The target is a MIP18 family-like domain-containing protein from the TACK group.

Target sequence: MSELEKKVRSEVEKLIDPETGLTFGQMKLITEVEEQEPGVVKIDFVPTSPFCPIAFKFAMDIKKAATNVKGIKRAMVYCHGHTMEEAINKMVNK

Starting antibody Fv, numbered sequentially along its heavy (HC) and light (LC) chains: VH: QVQLVQSGAEVKKPGASVKVSCKAFGYTFTDYPIHWVRQAPGQGLEWVGWIYPDDGITRYAQKFQGRVTMTRDTSISTAYMELSRLRSDDTAVYYCARYNMYLGGAFDSWGQGTMVTVSS VL: DIQMTQSPSSVSASVGDRVTIACQASQYVGSFVNWYQQRPGKAPQLLIYAASNLYSGVPSRFSGSGSGTDFTLTINSLQPEDFATYYCQQINDEPLTFGGGTKLEIK

All structures here are modeled, so every effect on binding is a prediction rather than a measurement.

## HC Y52E and G104P

In the starting design, HC Tyr52 rests against target Glu86 and Ala87, while HC Gly104 grazes target Pro53. Applied together, Y52E and G104P are predicted to strongly disfavor binding. The mutant has no reliable pose to inspect. Repulsion from target Glu86 or a proline-stiffened loop could be responsible.

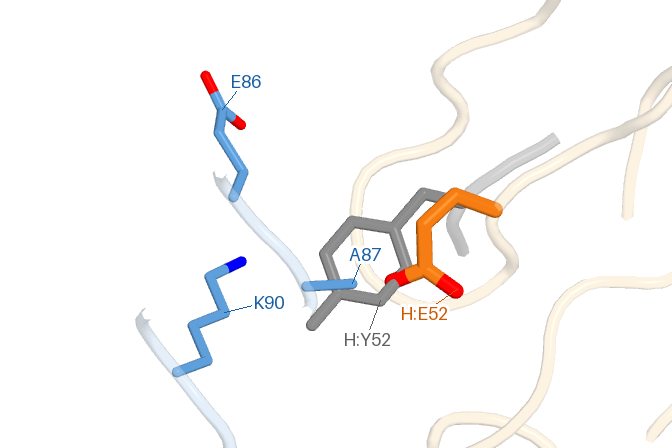
HC Y52E near target Glu86, Ala87 and Lys90, with the old side chain gray, the new one orange and target residues blue. These views use one predicted model apiece and draw its polar contacts as dashes; a bond that most other predictions lack is treated as absent in the text.

## HC P33G

HC Pro33, in CDR-H1, contacts target Ala87. When P33G is introduced, predicted binding is greatly weakened, and no convincing complex emerges. Glycine probably both removes a small packing surface and loosens the loop.

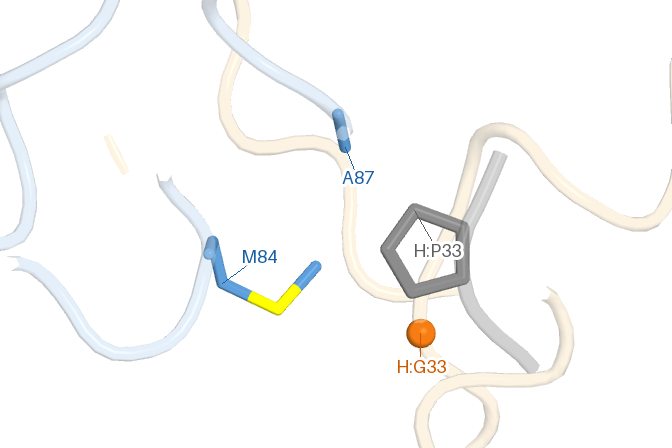
HC P33G with target Met84 and Ala87.

## HC Y52F

This mutation removes the hydroxyl from HC Tyr52, the CDR-H2 ring lying on target Glu86 and Ala87. Following Y52F, the modeled complex is more stable, and the mutant becomes the running best. The ring keeps both contacts and adds target Lys90, although HC Tyr32 loses target Met91. A less polar ring may settle better against this helix.

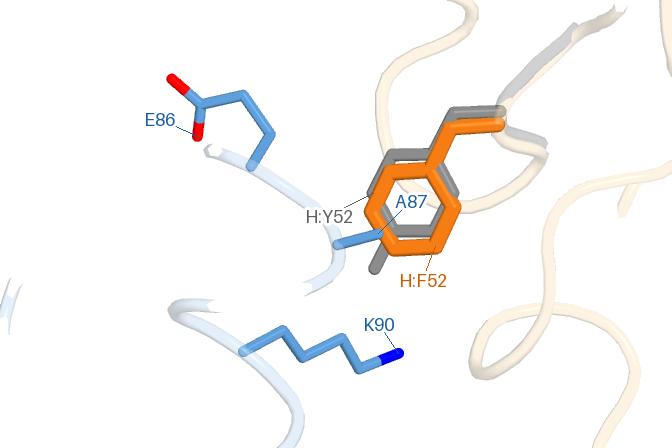
HC Y52F with target Glu86, Ala87 and Lys90.

## HC F52Y and LC S31I

HC Phe52 touches target Glu86, Ala87 and Lys90, and LC Ser31 hydrogen-bonds to target Glu19. Introducing F52Y and S31I sharply lowers predicted affinity, leaving no trustworthy pose. Restoring tyrosine presumably gives back the earlier gain, and isoleucine may be too bulky and nonpolar beside the target's Glu19.

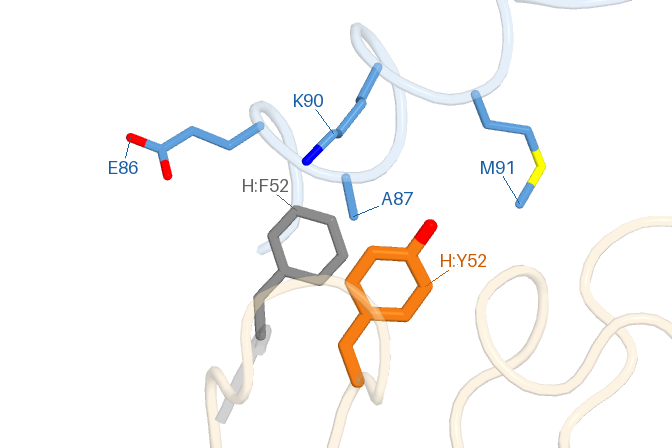
HC F52Y with target Glu86, Ala87, Lys90 and Met91.

## LC S31A and N92L

LC Ser31 bonds to target Glu19, while LC Asn92, in CDR-L3, only brushes target Phe51 and Pro53. Applied to the running best, S31A and N92L strongly disfavor computed binding. No dependable pose results, and either lost polar group could matter.

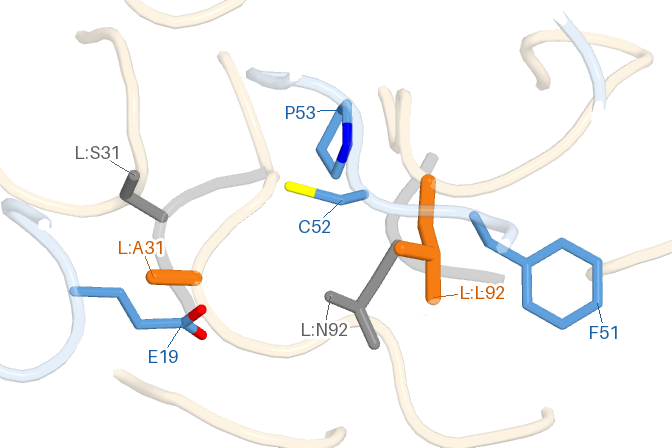
LC S31A and N92L with target Glu19, Phe51, Cys52 and Pro53.

## LC N92F

Here LC Asn92, at the edge of target Phe51 and Pro53, changes alone. With N92F, modeled binding is much weaker and the pose is uncertain. The faint original contacts do not explain this; perhaps the ring crowds the site or distorts the loop.

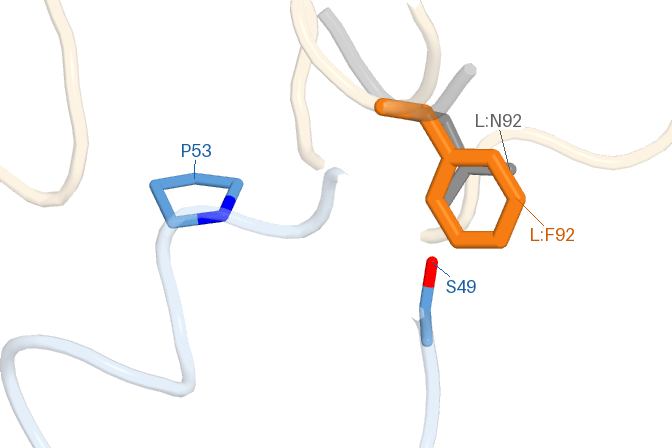
LC N92F with target Ser49 and Pro53.

## HC D54Y and LC S31N

HC Asp54 forms a salt bridge with target Lys90, and LC Ser31 pairs with target Glu19. Following D54Y and S31N, the complex is predicted to be far less stable, with no clear pose. Tyrosine cannot form the salt bridge, a plausible cause, though the LC mutation may contribute.

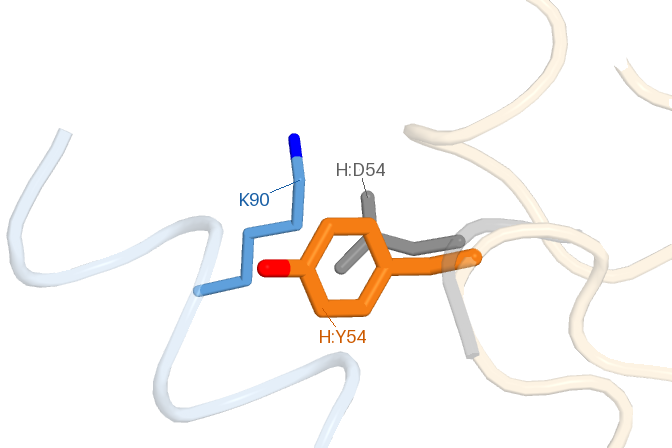
HC D54Y with target Lys90.

## HC R59S and M101L

HC Arg59 leans on target Thr83, while HC Met101, in CDR-H3, nestles among target Phe56, Ala87, Ile88 and Met91. Introducing R59S and M101L lowers predicted affinity. The serine makes no lasting contact, and the leucine misses target Ile88. HC Asp31 also loses target Met91, and LC Ser31 its backbone hydrogen bond. Shorter reach at either mutated position could explain the decline.

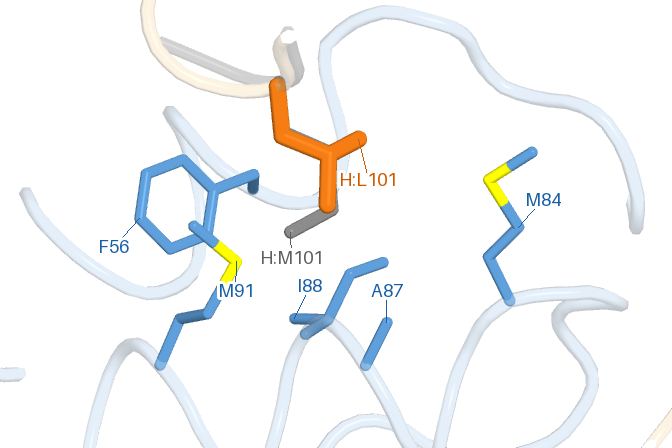
HC M101L with target Phe56, Met84, Ala87, Ile88 and Met91.

## HC Y102W

HC Tyr102 lies against target Phe56 and Met91. Applied to the running best, Y102W is roughly binding-neutral in the model and is not kept. Tryptophan retains both partners and reaches target Met60, so an extra contact need not bring a gain.

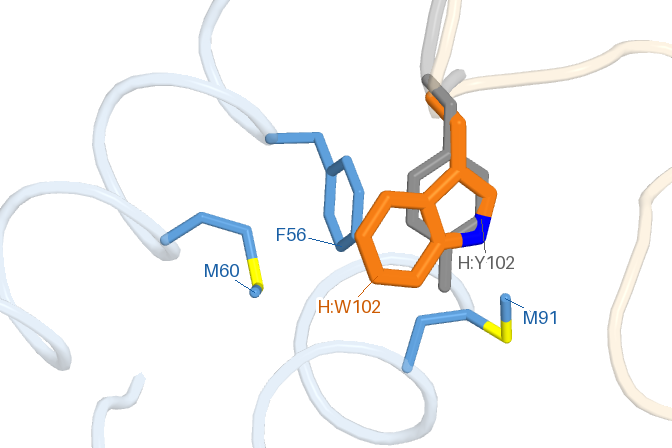
HC Y102W with target Phe56, Met60 and Met91.

## LC F32L

LC Phe32, in CDR-L1, covers target Glu19, Pro53 and Ile54. When F32L is introduced, expected binding is severely weakened, and the antibody finds no reliable placement. Leucine is also hydrophobic, which suggests that the ring's size and flat face matter.

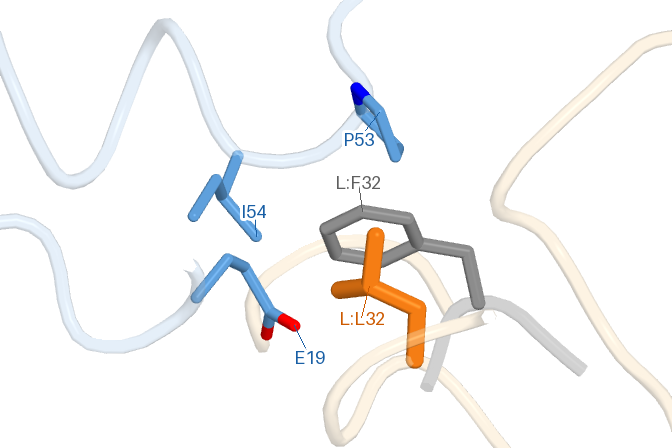
LC F32L with target Glu19, Pro53 and Ile54.

## HC G104L and LC D93N

HC Gly104 skims target Pro53, and LC Asp93 skims target Phe51. Following G104L and D93N, the computed complex is more stable, and both mutations join the running best. The leucine now meets target Lys57, while the asparagine stays marginal. Added packing is a reasonable explanation, but removing the LC charge may also help.

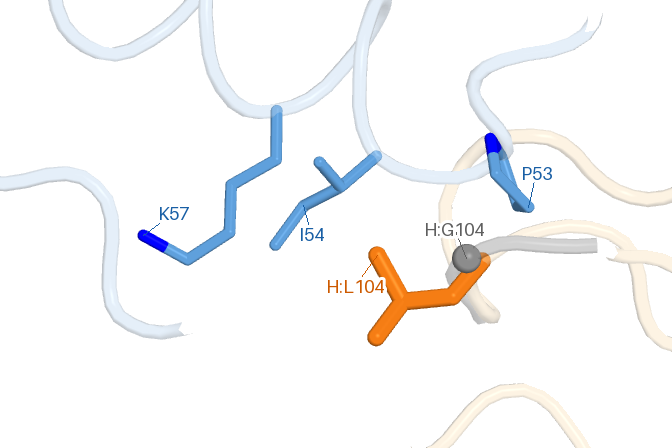
HC G104L with target Pro53, Ile54 and Lys57.

## HC P33Y and LC N92D

HC Pro33 sits on target Ala87, and LC Asn92 lightly touches target Phe51 and Pro53. Introducing P33Y and N92D greatly lowers predicted affinity. Yet the tyrosine adds target Met84, the aspartate keeps the same faint contacts, and LC Asn93 closes onto target Phe51. Contacts do not explain the loss; altered loop shape or a charge near nonpolar residues might.

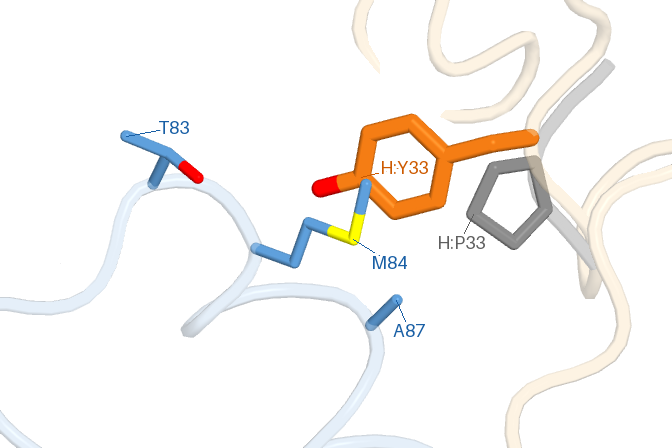
HC P33Y with target Thr83, Met84 and Ala87.

## HC F52Y and Y102K

HC Phe52 spans target Glu86, Ala87 and Lys90, and HC Tyr102 meets target Phe56 and Met91. Applied to the running best, F52Y and Y102K are predicted to be about neutral, and neither is kept. The tyrosine loses target Lys90, while the lysine holds both partners, probably through its hydrocarbon stem. Opposing effects could be canceling.

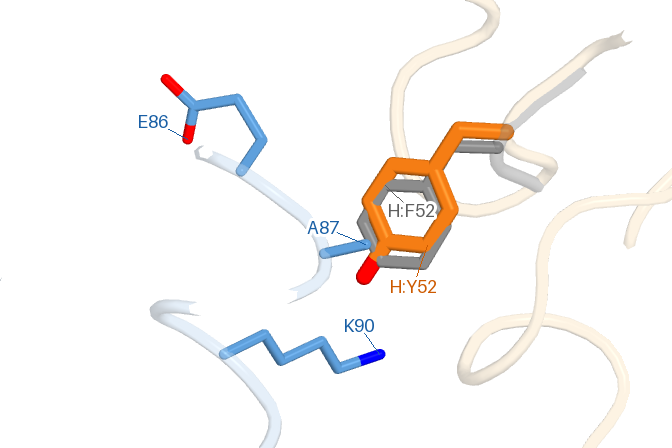
HC F52Y with target Glu86, Ala87 and Lys90.

## HC T30E and Y102L

HC Thr30 hydrogen-bonds to target Lys90, and HC Tyr102 contacts target Phe56 and Met91. When T30E and Y102L are introduced, modeled binding is weakened. Despite its complementary charge, the glutamate only grazes target Lys90 and loses the hydrogen bonds, while the leucine gives up target Met91. Either loss could account for the result.

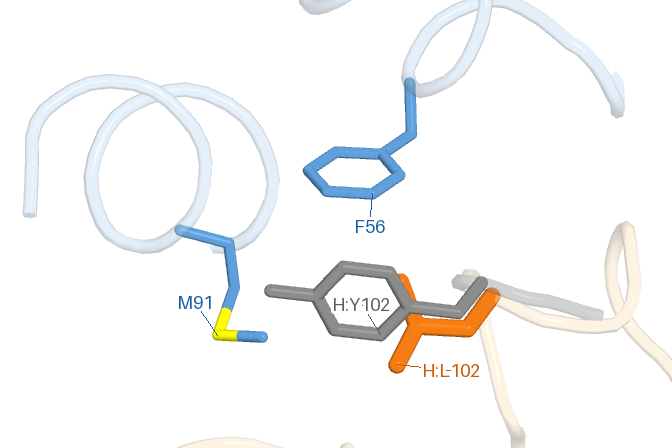
HC Y102L with target Phe56 and Met91.

## HC Y102F

This mutation strips the hydroxyl from HC Tyr102, beside target Phe56 and Met91. Following Y102F, the predicted complex is about equally stable, and the running best stands. Both contacts persist, suggesting that the hydroxyl contributes little.

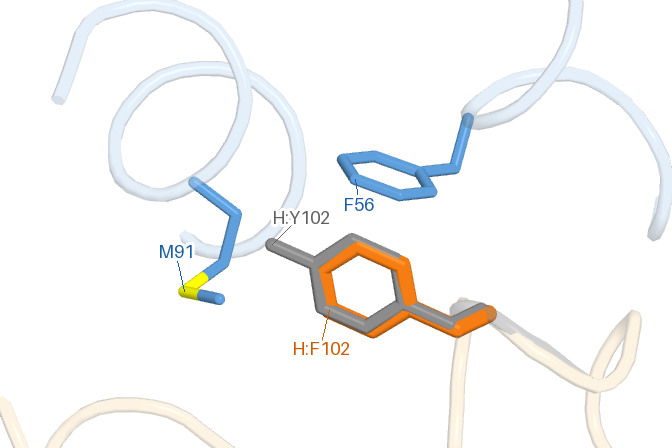
HC Y102F with target Phe56 and Met91.

## HC D31E and Y99D

HC Asp31 forms salt bridges with target Lys90 and Lys94 and touches target Met91, while HC Tyr99 rests on target Met84. Introducing D31E and Y99D sharply lowers computed affinity. The glutamate keeps only target Lys94, and the aspartate scarcely reaches target Met84. HC Thr30 loses its hydrogen bonds, and HC Pro33 shifts from target Ala87 to Met84. Together, the mutations appear to displace CDR-H1.

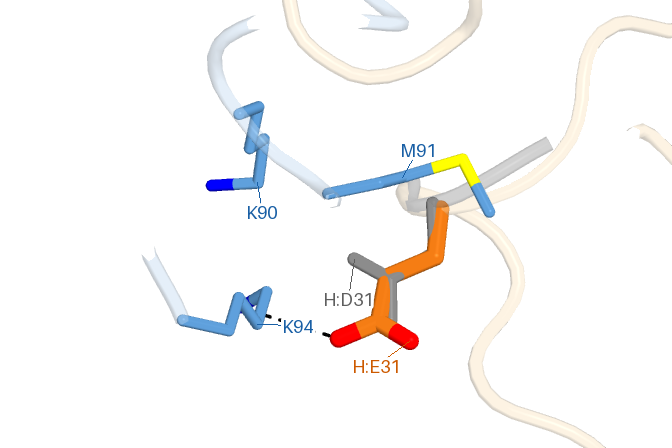
HC D31E with target Lys90, Met91 and Lys94.

## LC Y28R and I91V

LC Tyr28 brushes target Glu19, and LC Ile91 presses on target Pro53. Applied to the running best, Y28R and I91V are predicted to favor binding, and both are kept. The arginine has no persistent contact, and the valine only skims target Phe51 and Pro53. LC Phe32 gains target Cys52, while HC Leu104 loses target Lys57 and LC Ser31 loses a hydrogen bond to target Glu19. These contacts do not readily explain the gain. Valine may let the light chain resettle, or arginine may attract target Glu19 from a distance.

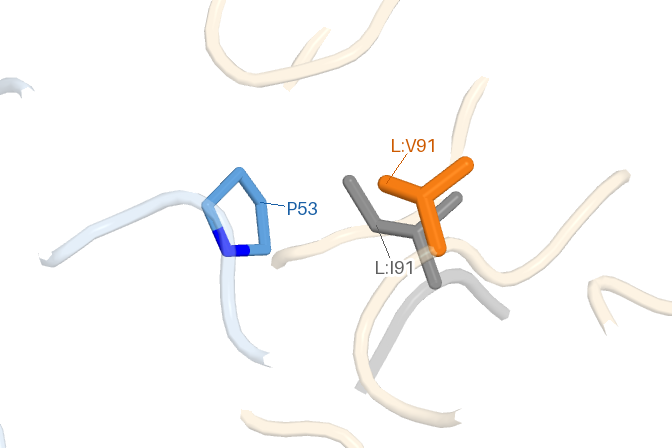
LC I91V with target Pro53.

## What the predictions favor

The overall best design carries HC Y52F and G104L with LC Y28R, I91V and D93N. It is predicted to bind far better than the start, through a confidently modeled interface.

Final sequence: VH: QVQLVQSGAEVKKPGASVKVSCKAFGYTFTDYPIHWVRQAPGQGLEWVGWIFPDDGITRYAQKFQGRVTMTRDTSISTAYMELSRLRSDDTAVYYCARYNMYLLGAFDSWGQGTMVTVSS VL: DIQMTQSPSSVSASVGDRVTIACQASQRVGSFVNWYQQRPGKAPQLLIYAASNLYSGVPSRFSGSGSGTDFTLTINSLQPEDFATYYCQQVNNEPLTFGGGTKLEIK

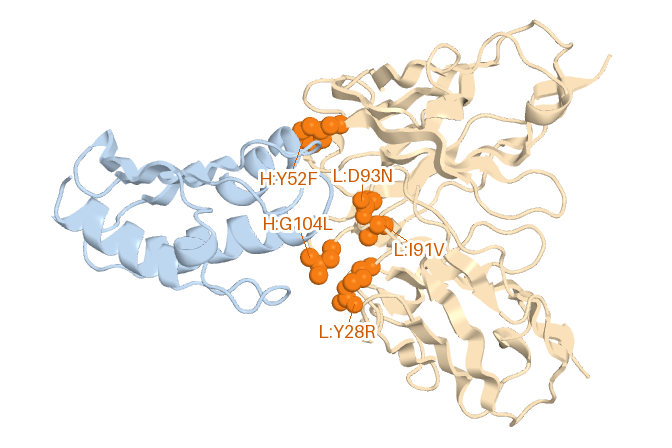
The final complex, with the target pale blue, the binder pale orange and side chains that differ from the start as orange spheres.

Around target Lys90 and Lys94, the predictions favor short polar and acidic partners: HC Thr30, Asp31 and Asp54. Against target Ala87, they favor proline at HC 33 and phenylalanine at HC 52. HC Trp50 and Tyr99 cover target Met84, and the flexible HC Met101 reaches target Phe56, Ile88 and Met91. HC 102 is more permissive, accepting tyrosine, phenylalanine or tryptophan.

Around target Pro53, the predictions favor an aromatic ring at LC 32 and asparagine at LC 92. HC Leu104 with LC Asn93, and LC Arg28 with Val91, are supported only as pairs.

The clearest things to avoid are glycine at HC 33, leucine at LC 32 and phenylalanine at LC 92. Replacing LC Ser31 or putting acids in place of interface rings also looks risky, although that evidence comes entirely from double mutants.